Biochemist: How does a binder grip a surface where greasy valines and aromatic rings lie among arginines, threonines and glutamines? That is the problem at this site on an HxlR family transcriptional regulator from Paenibacillus.

The target sequence is: MSEHSEHNEEYEVCTEVIGEVLKIVAVKRAVHVIGELHDGPQRFNRLRRNLGNISTQSLTVILRHLEQNGIIQRQVMPTMPVTVEYSLTEQGREFEDVLNVIHDWGASRREHRTSLGKASSLSEK

The starting minibinder, of 67 residues, is: MSELEIMKDILEEFGITNPKDQAAIAKDIIKDYKENAEPAQYPLSSAKSEEEKRRRLRSFASSVFDN

A model of the two together, with the target as the first chain:
Amino acid sequence: MSEHSEHNEEYEVCTEVIGEVLKIVAVKRAVHVIGELHDGPQRFNRLRRNLGNISTQSLTVILRHLEQNGIIQRQVMPTMPVTVEYSLTEQGREFEDVLNVIHDWGASRREHRTSLGKASSLSEK
Amino acid sequence: MSELEIMKDILEEFGITNPKDQAAIAKDIIKDYKENAEPAQYPLSSAKSEEEKRRRLRSFASSVFDN
Repeated sequence: MSEHSEHNEEYEVCTEVIGEVLKIVAVKRAVHVIGELHDGPQRFNRLRRNLGNISTQSLTVILRHLEQNGIIQRQVMPTMPVTVEYSLTEQGREFEDVLNVIHDWGASRREHRTSLGKASSLSEK
Repeated sequence: MSELEIMKDILEEFGITNPKDQAAIAKDIIKDYKENAEPAQYPLSSAKSEEEKRRRLRSFASSVFDN
């Protein structure tokens, strides 16, 4: 009872935690916004241009999402006129490292499947 | 008009038209103005007209979206 129940609880917690993380990047273009902030703070209009002139509504929704999840921060400087910049938080930079691992796994998987598909289809007949 | 309603109108001008997004974003921007921008700009409470309040909020929104 306890070992089976303990494994089920551990699996459900693992799935829940992973699911929460995946929701951060499930928003369209969220990964792209994170990538654009890699080299430092950017203002809204520059982000828009660098993302292929994404709409103001879409970018605003993405930035709110990432900020609410602690991935980015908004800095409002009391200049005249006011200056607003977006940048990765420390947690955001850590999350970018996670995304790089996901990318490396996915790129390797894609390359491996292509190579296996060519060689394996000839072998498996 | 309330500050929230004024900001929603301004957000429409910047292409944010979804009502749910307008309400949430307007609240955040007004909060940012009051917490972070008022030392460099006049407080909204000191505006003597709705037109002046709208002008201050639009100027701040431009700093957010057009900068």

Structural biologist: Every structure and outcome here is a computed prediction, and none comes from an assay. Initially, binder Ile16 rests on target Thr56, Gln57 and Thr60. In the binder's second helix, Asp28 and Asp32 form salt bridges with target Arg64 and Arg74. Its third helix sets Phe60 against target Val76 and Val82, and Phe65 against target Phe44 and Thr56.

Biochemist: What does Ile16 to Gln do in the binder's loop?

Structural biologist: The design ranks lower than the start. It has no reliable placement on the target, but a polar amide plausibly covers target Thr56, Gln57 and Thr60 less well than isoleucine's hydrocarbon.

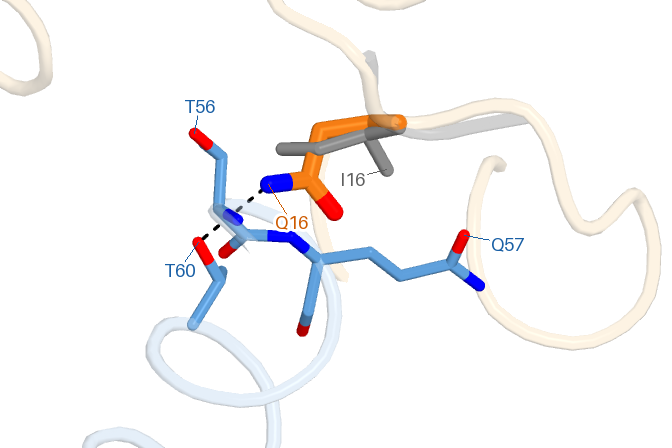
Ile16 to Gln beside target Thr56, Gln57 and Thr60, with the old side chain gray, the new one orange and target residues blue. The close-ups each come from a single predicted structure, whose polar contacts are dashed; the text counts only contacts that most of the models share.

Biochemist: What about Asp28 to Trp, Asp32 to Tyr, Asn36 to Tyr and Ser63 to Leu?

Structural biologist: That ranks far lower than the start, with no dependable pose. It removes both acids that pair with target Arg64 and Arg74, and the hydroxyl that bonds to target Val82's backbone. Those losses or the added bulk could be responsible.

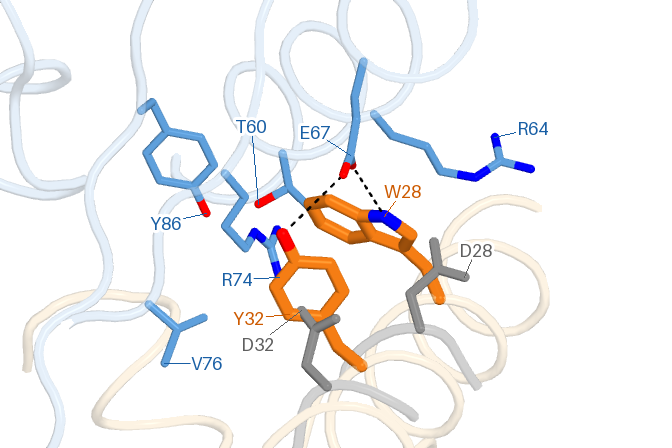
Asp28 to Trp and Asp32 to Tyr near target Arg64 and Arg74.

Biochemist: And Phe14 to Ser, Thr17 to Ser, Asn18 to Ile and Ser63 to Met?

Structural biologist: Together they rank lower, so the start remains the current lead. The new geometry is uncertain. The loop mutations might disturb binder Thr17's backbone hydrogen bond to target Gln57, and methionine cannot replace serine's bond to target Val82.

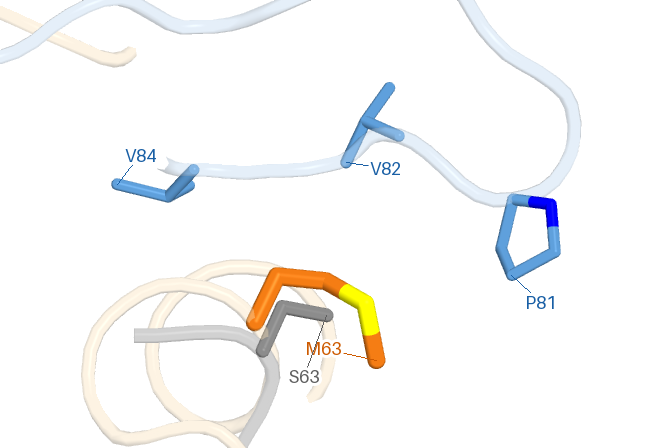
Ser63 to Met beside target Pro81, Val82 and Val84.

Biochemist: How do Ile16 to Leu and Phe65 to Ile fare?

Structural biologist: The pair ranks far lower and finds no convincing pose. Both original residues touch target Thr56, and the ring also meets target Phe44. Since the replacements are still hydrophobic, shape probably matters at one or both positions.

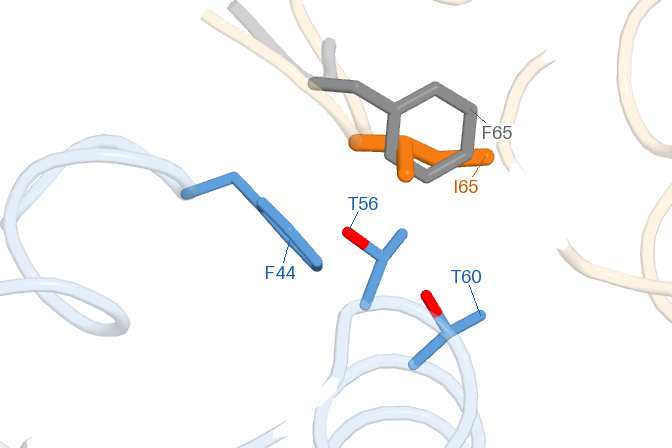
Phe65 to Ile near target Phe44, Thr56 and Thr60.

Biochemist: What happens with Val64 to Ala, in the third helix?

Structural biologist: It ranks lower. Valine only grazes target Phe44, Val84 and Tyr86, so alanine may leave that hydrophobic patch emptier still, though its contacts cannot be assigned.

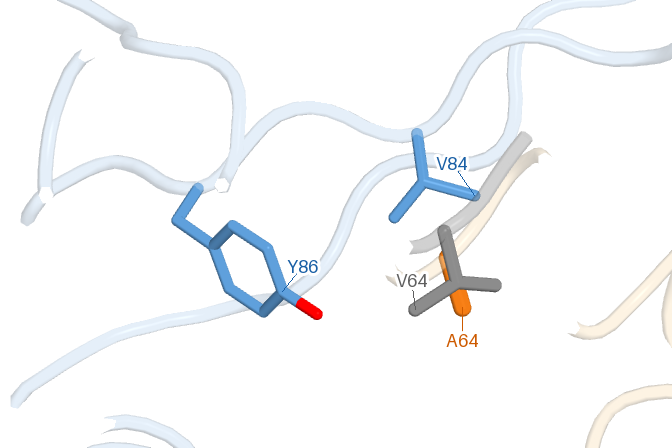
Val64 to Ala beside target Val84 and Tyr86.

Biochemist: And Val64 to Ile with Phe65 to Tyr?

Structural biologist: This design ranks higher and becomes the current lead. Isoleucine, one carbon larger, settles against target Val84. Tyrosine keeps the ring on target Phe44 and Thr56, and its backbone gains a hydrogen bond to target Asn45. Fuller packing is a likely reason, but neither mutation can take sole credit.

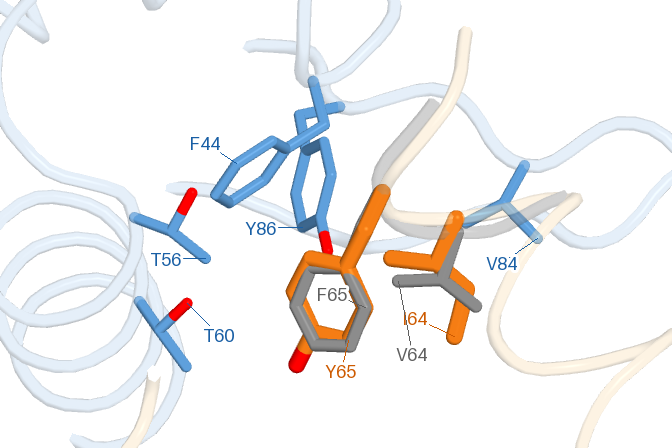
Phe65 to Tyr and Val64 to Ile near target Phe44, Thr56 and Val84.

Biochemist: What of Gln41 to Ser, Arg56 to Leu, Ile64 to Phe and Tyr65 to Phe?

Structural biologist: They rank lower than the current lead, without a trustworthy pose. Binder Gln41 and Arg56 have little or no target contact, so suspicion falls on altered packing around target Phe44 and Val84, although the cause is unresolved.

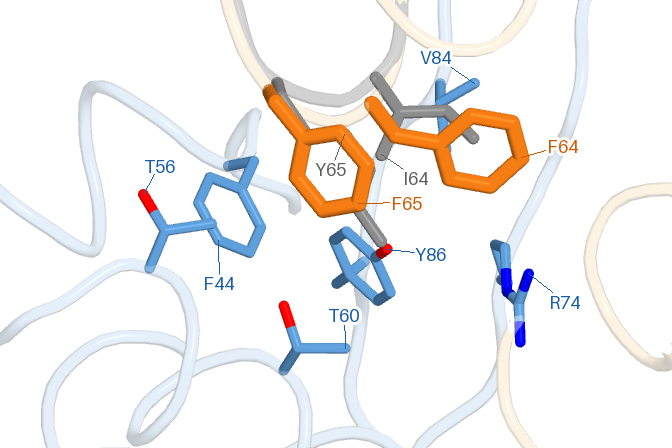
Tyr65 to Phe and Ile64 to Phe near target Phe44, Thr56 and Val84.

Biochemist: How about Ile29 to His and Ser63 to Ala?

Structural biologist: The result ranks higher, and both are kept. In the second helix, histidine hydrogen-bonds to target Arg74, where isoleucine had no lasting contact. Alanine trades serine's bond to target Val82 for nonpolar packing. Binder Ile64 also reaches target Phe44, and binder Tyr65 reaches target Thr60, while binder Asn67 loses its backbone bond to target Asn45.

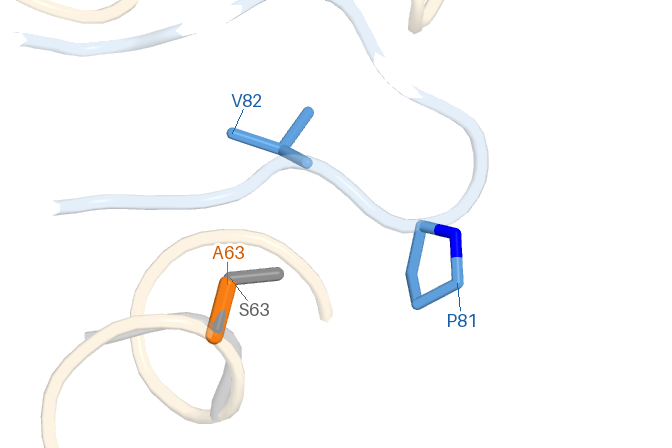
Ser63 to Ala beside target Pro81 and Val82.

Biochemist: What follows from Asn36 to Tyr with Ile64 to Phe?

Structural biologist: That combination ranks lower. Tyrosine stays on target Val76, while phenylalanine leaves target Phe44 and lies against Arg74, Val76 and Val84. Binder His29 loses its bond to that arginine, suggesting that the added bulk disturbs the polar contact.

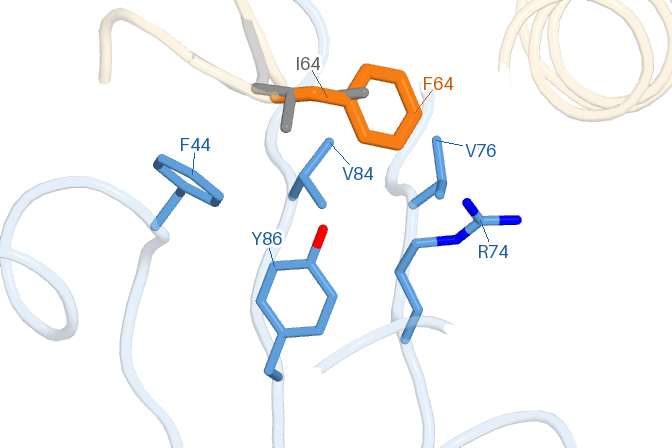
Ile64 to Phe among target Phe44, Arg74, Val76 and Val84.

Biochemist: And Phe60 to Tyr, in the third helix?

Structural biologist: It ranks higher and is carried forward. The ring gives up target Val76 but stays on Val82, and the residue now hydrogen-bonds to target Arg74. Binder Tyr65 also gains a bond to target Thr60. The added hydroxyl seems suited to this border between valines and a charged group.

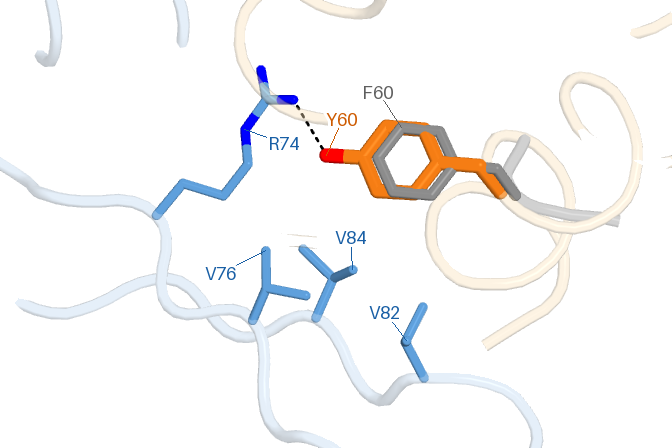
Phe60 to Tyr near target Arg74, Val76 and Val82.

Biochemist: What does Ile64 to Phe do alone?

Structural biologist: Alone, it ranks far lower. The ring adds target Arg74 and Tyr86 to isoleucine's contacts, but binder Tyr60 loses its bond to target Arg74, and binder Tyr65 its bond to target Asn45. An oversized side chain apparently gains contact at its neighbours' expense.

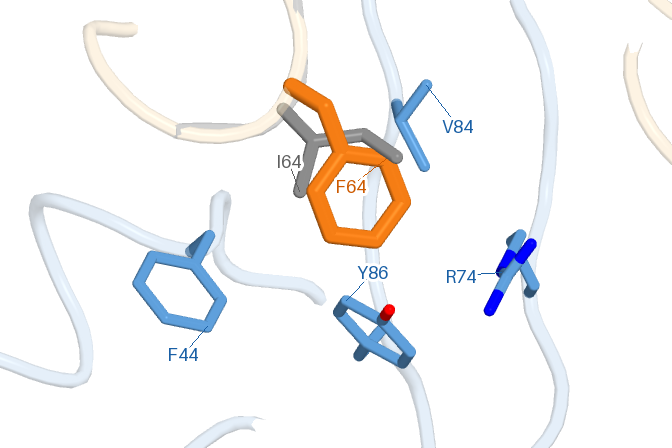
Ile64 to Phe among target Phe44, Arg74, Val84 and Tyr86.

Biochemist: How do Asn18 to Asp, Asp28 to Phe, Asp32 to Ser and Ala37 to Gly fare?

Structural biologist: They rank higher, and all four enter the current lead. Phenylalanine replaces the salt bridge to target Arg64 with packing across Arg64, Glu67 and Gln68, whose side chains offer nonpolar stems. Serine swaps the salt bridge to target Arg74 for a hydrogen bond. Binder Asp18 keeps the backbone bond to target Gln57, and glycine merely brushes target Val76. Their separate contributions are unknown.

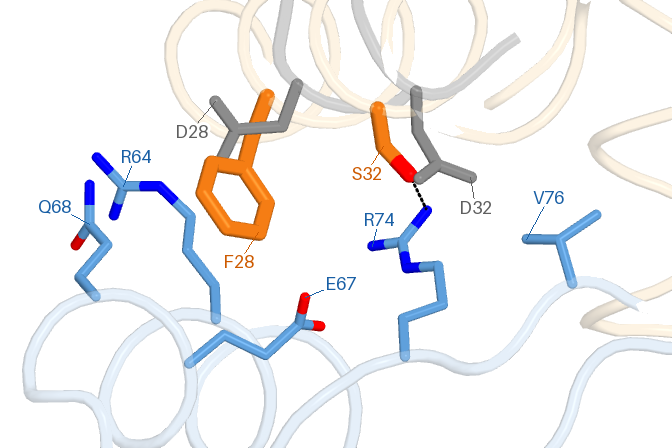
Asp28 to Phe and Asp32 to Ser near target Arg64, Glu67, Gln68 and Arg74.

Biochemist: What about Ala24 to Asp, Phe28 to Asp, Glu38 to Gly and Ala63 to Tyr?

Structural biologist: This set ranks lower. Both aspartates meet target Arg64, and binder Asp28 restores the salt bridge but loses target Glu67 and Gln68. Tyrosine adds target Pro81. The contacts single out no cause, and glycine might also loosen the second helix.

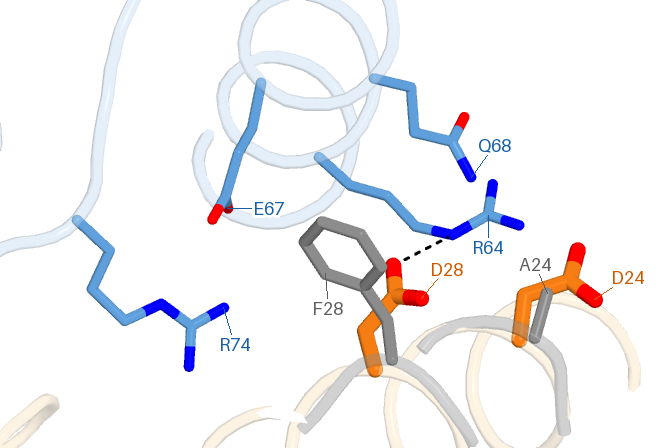
Phe28 to Asp and Ala24 to Asp near target Arg64, Glu67 and Gln68.

Biochemist: And Gln41 to Ile with Ile64 to Leu?

Structural biologist: Against the current lead, it ranks lower. The loop's new isoleucine gains target Val82, but leucine exchanges target Phe44 for Arg74. Its different branching may fit that patch less well.

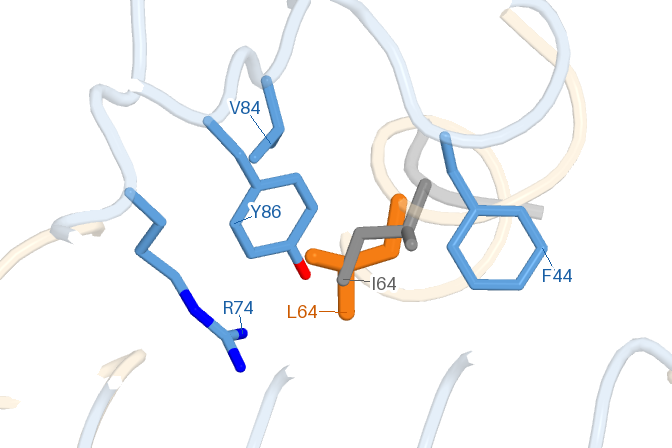
Ile64 to Leu among target Phe44, Arg74 and Val84.

Biochemist: What comes of Phe28 to Asp with Pro39 to Lys?

Structural biologist: The design ranks about level, and the current lead stays. Aspartate trades the ring's broad packing for a salt bridge to target Arg64, and lysine makes no persistent contact. Either way of meeting that arginine may serve, unless replacing proline masks a cost.

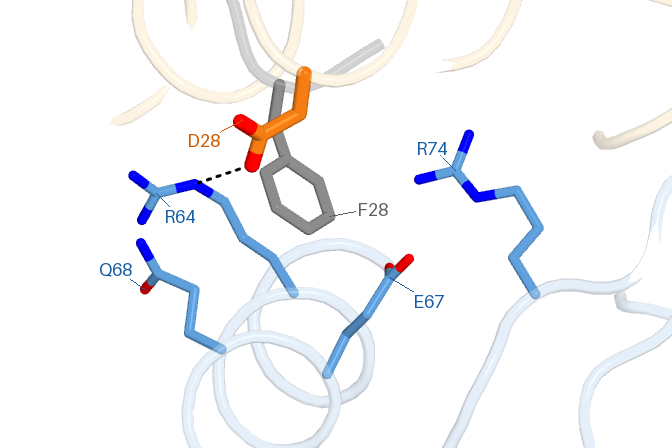
Phe28 to Asp beside target Arg64, Glu67 and Gln68.

Biochemist: How does Phe14 to Ile do, in the first helix?

Structural biologist: It ranks lower. Either residue only skims target Thr56, but binder Asp18 loses its backbone bond to target Gln57. The ring may help position the adjoining loop.

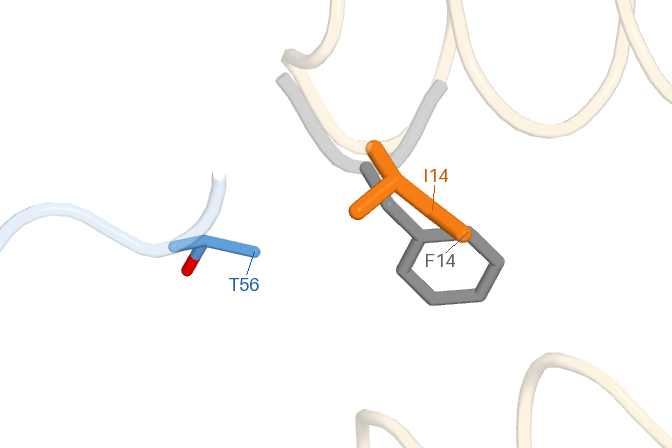
Phe14 to Ile beside target Thr56.

Biochemist: And Ala24 to Trp with Phe28 to Leu?

Structural biologist: Those rank far lower. Tryptophan spreads over target Thr60, Val61 and Arg64, while leucine retains only Arg64. Binder Asp21 loses target Val61, binder Ser32 its packing on target Arg74, and binder Tyr65 its bond to target Asn45. The indole may wedge the surfaces apart.

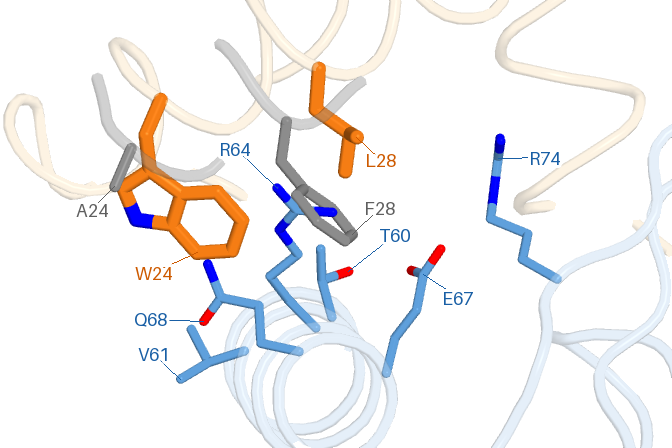
Phe28 to Leu and Ala24 to Trp near target Thr60, Val61 and Arg64.

Biochemist: What about Gln41 to Met and Tyr60 to Ile?

Structural biologist: This pair ranks far lower. Methionine picks up target Val82, but isoleucine holds no stable contact. Losing tyrosine's hydrogen bond to target Arg74 is the likeliest explanation.

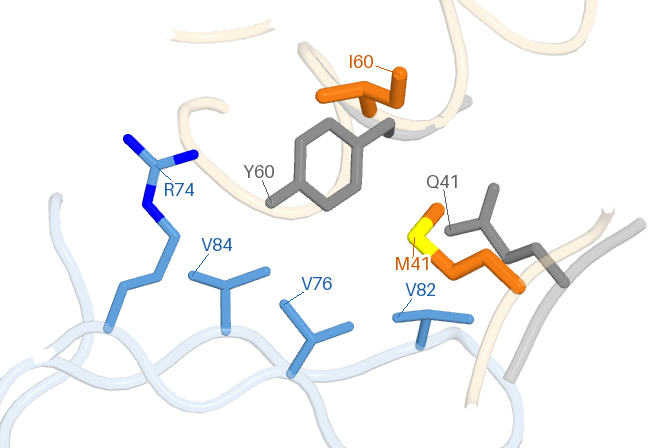
Tyr60 to Ile and Gln41 to Met near target Arg74 and Val82.

Biochemist: And Asp18 to His with His29 to Gly?

Structural biologist: The design ranks far lower and cannot be placed reliably. Glycine removes a side chain that bonds to target Arg74 and may weaken the helix, while the loop mutation could disturb the bond to target Gln57.

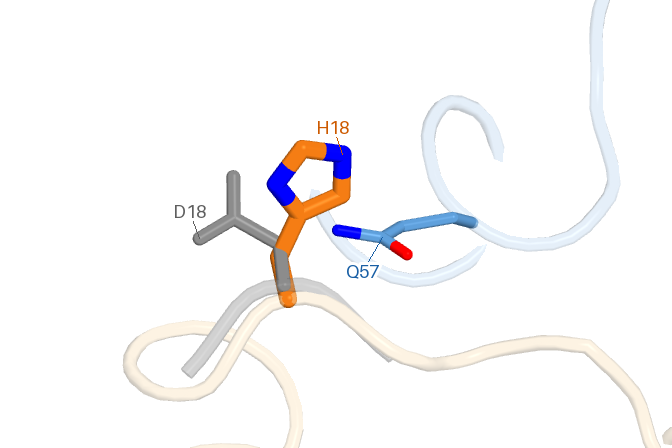
Asp18 to His, laid onto the earlier design's pose, beside target Gln57.

Biochemist: Which design is best overall?

Structural biologist: The current lead, which ranks far higher than the start and has a confidently predicted interface. It carries Asp18, Phe28, His29, Ser32, Gly37, Tyr60, Ala63, Ile64 and Tyr65.

Its sequence is: MSELEIMKDILEEFGITDPKDQAAIAKFHIKSYKENGEPAQYPLSSAKSEEEKRRRLRSYASAIYDN

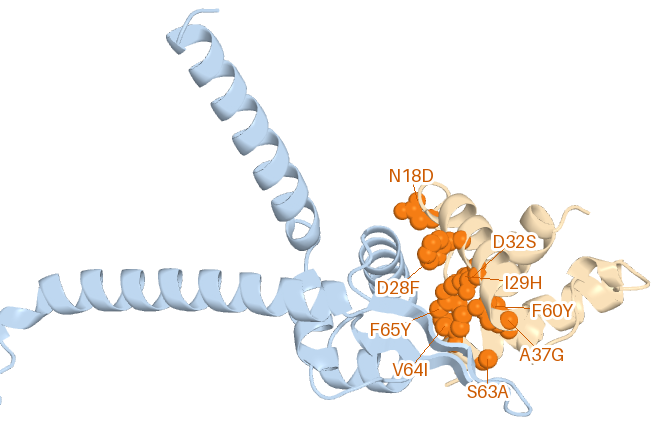
The final complex, with the target pale blue, the binder pale orange and side chains that differ from the start as orange spheres.

Biochemist: So what does this target want from a binder?

Structural biologist: The predictions favor closely fitted packing bordered by hydrogen bonds. Binder Ile64 suits target Phe44 and Val84, with aromatic Tyr65 alongside and small Ala63 against target Val82. Target Arg74 is best served by polar partners, here binder His29, Ser32 and Tyr60, though only the tyrosine's benefit is isolated. Binder Ile16 and the following loop backbone hold target Gln57, apparently supported by binder Phe14. Facing target Arg64, binder position 28 seems to accept a ring or an acid.

The predictions disfavor glutamine at binder position 16, and shrinking or enlarging Ile64. Designs that remove binder Tyr60 or His29, or put tryptophan at position 24, also rank far lower, although each carries a second mutation. Extra contact tends not to pay when it displaces existing hydrogen bonds.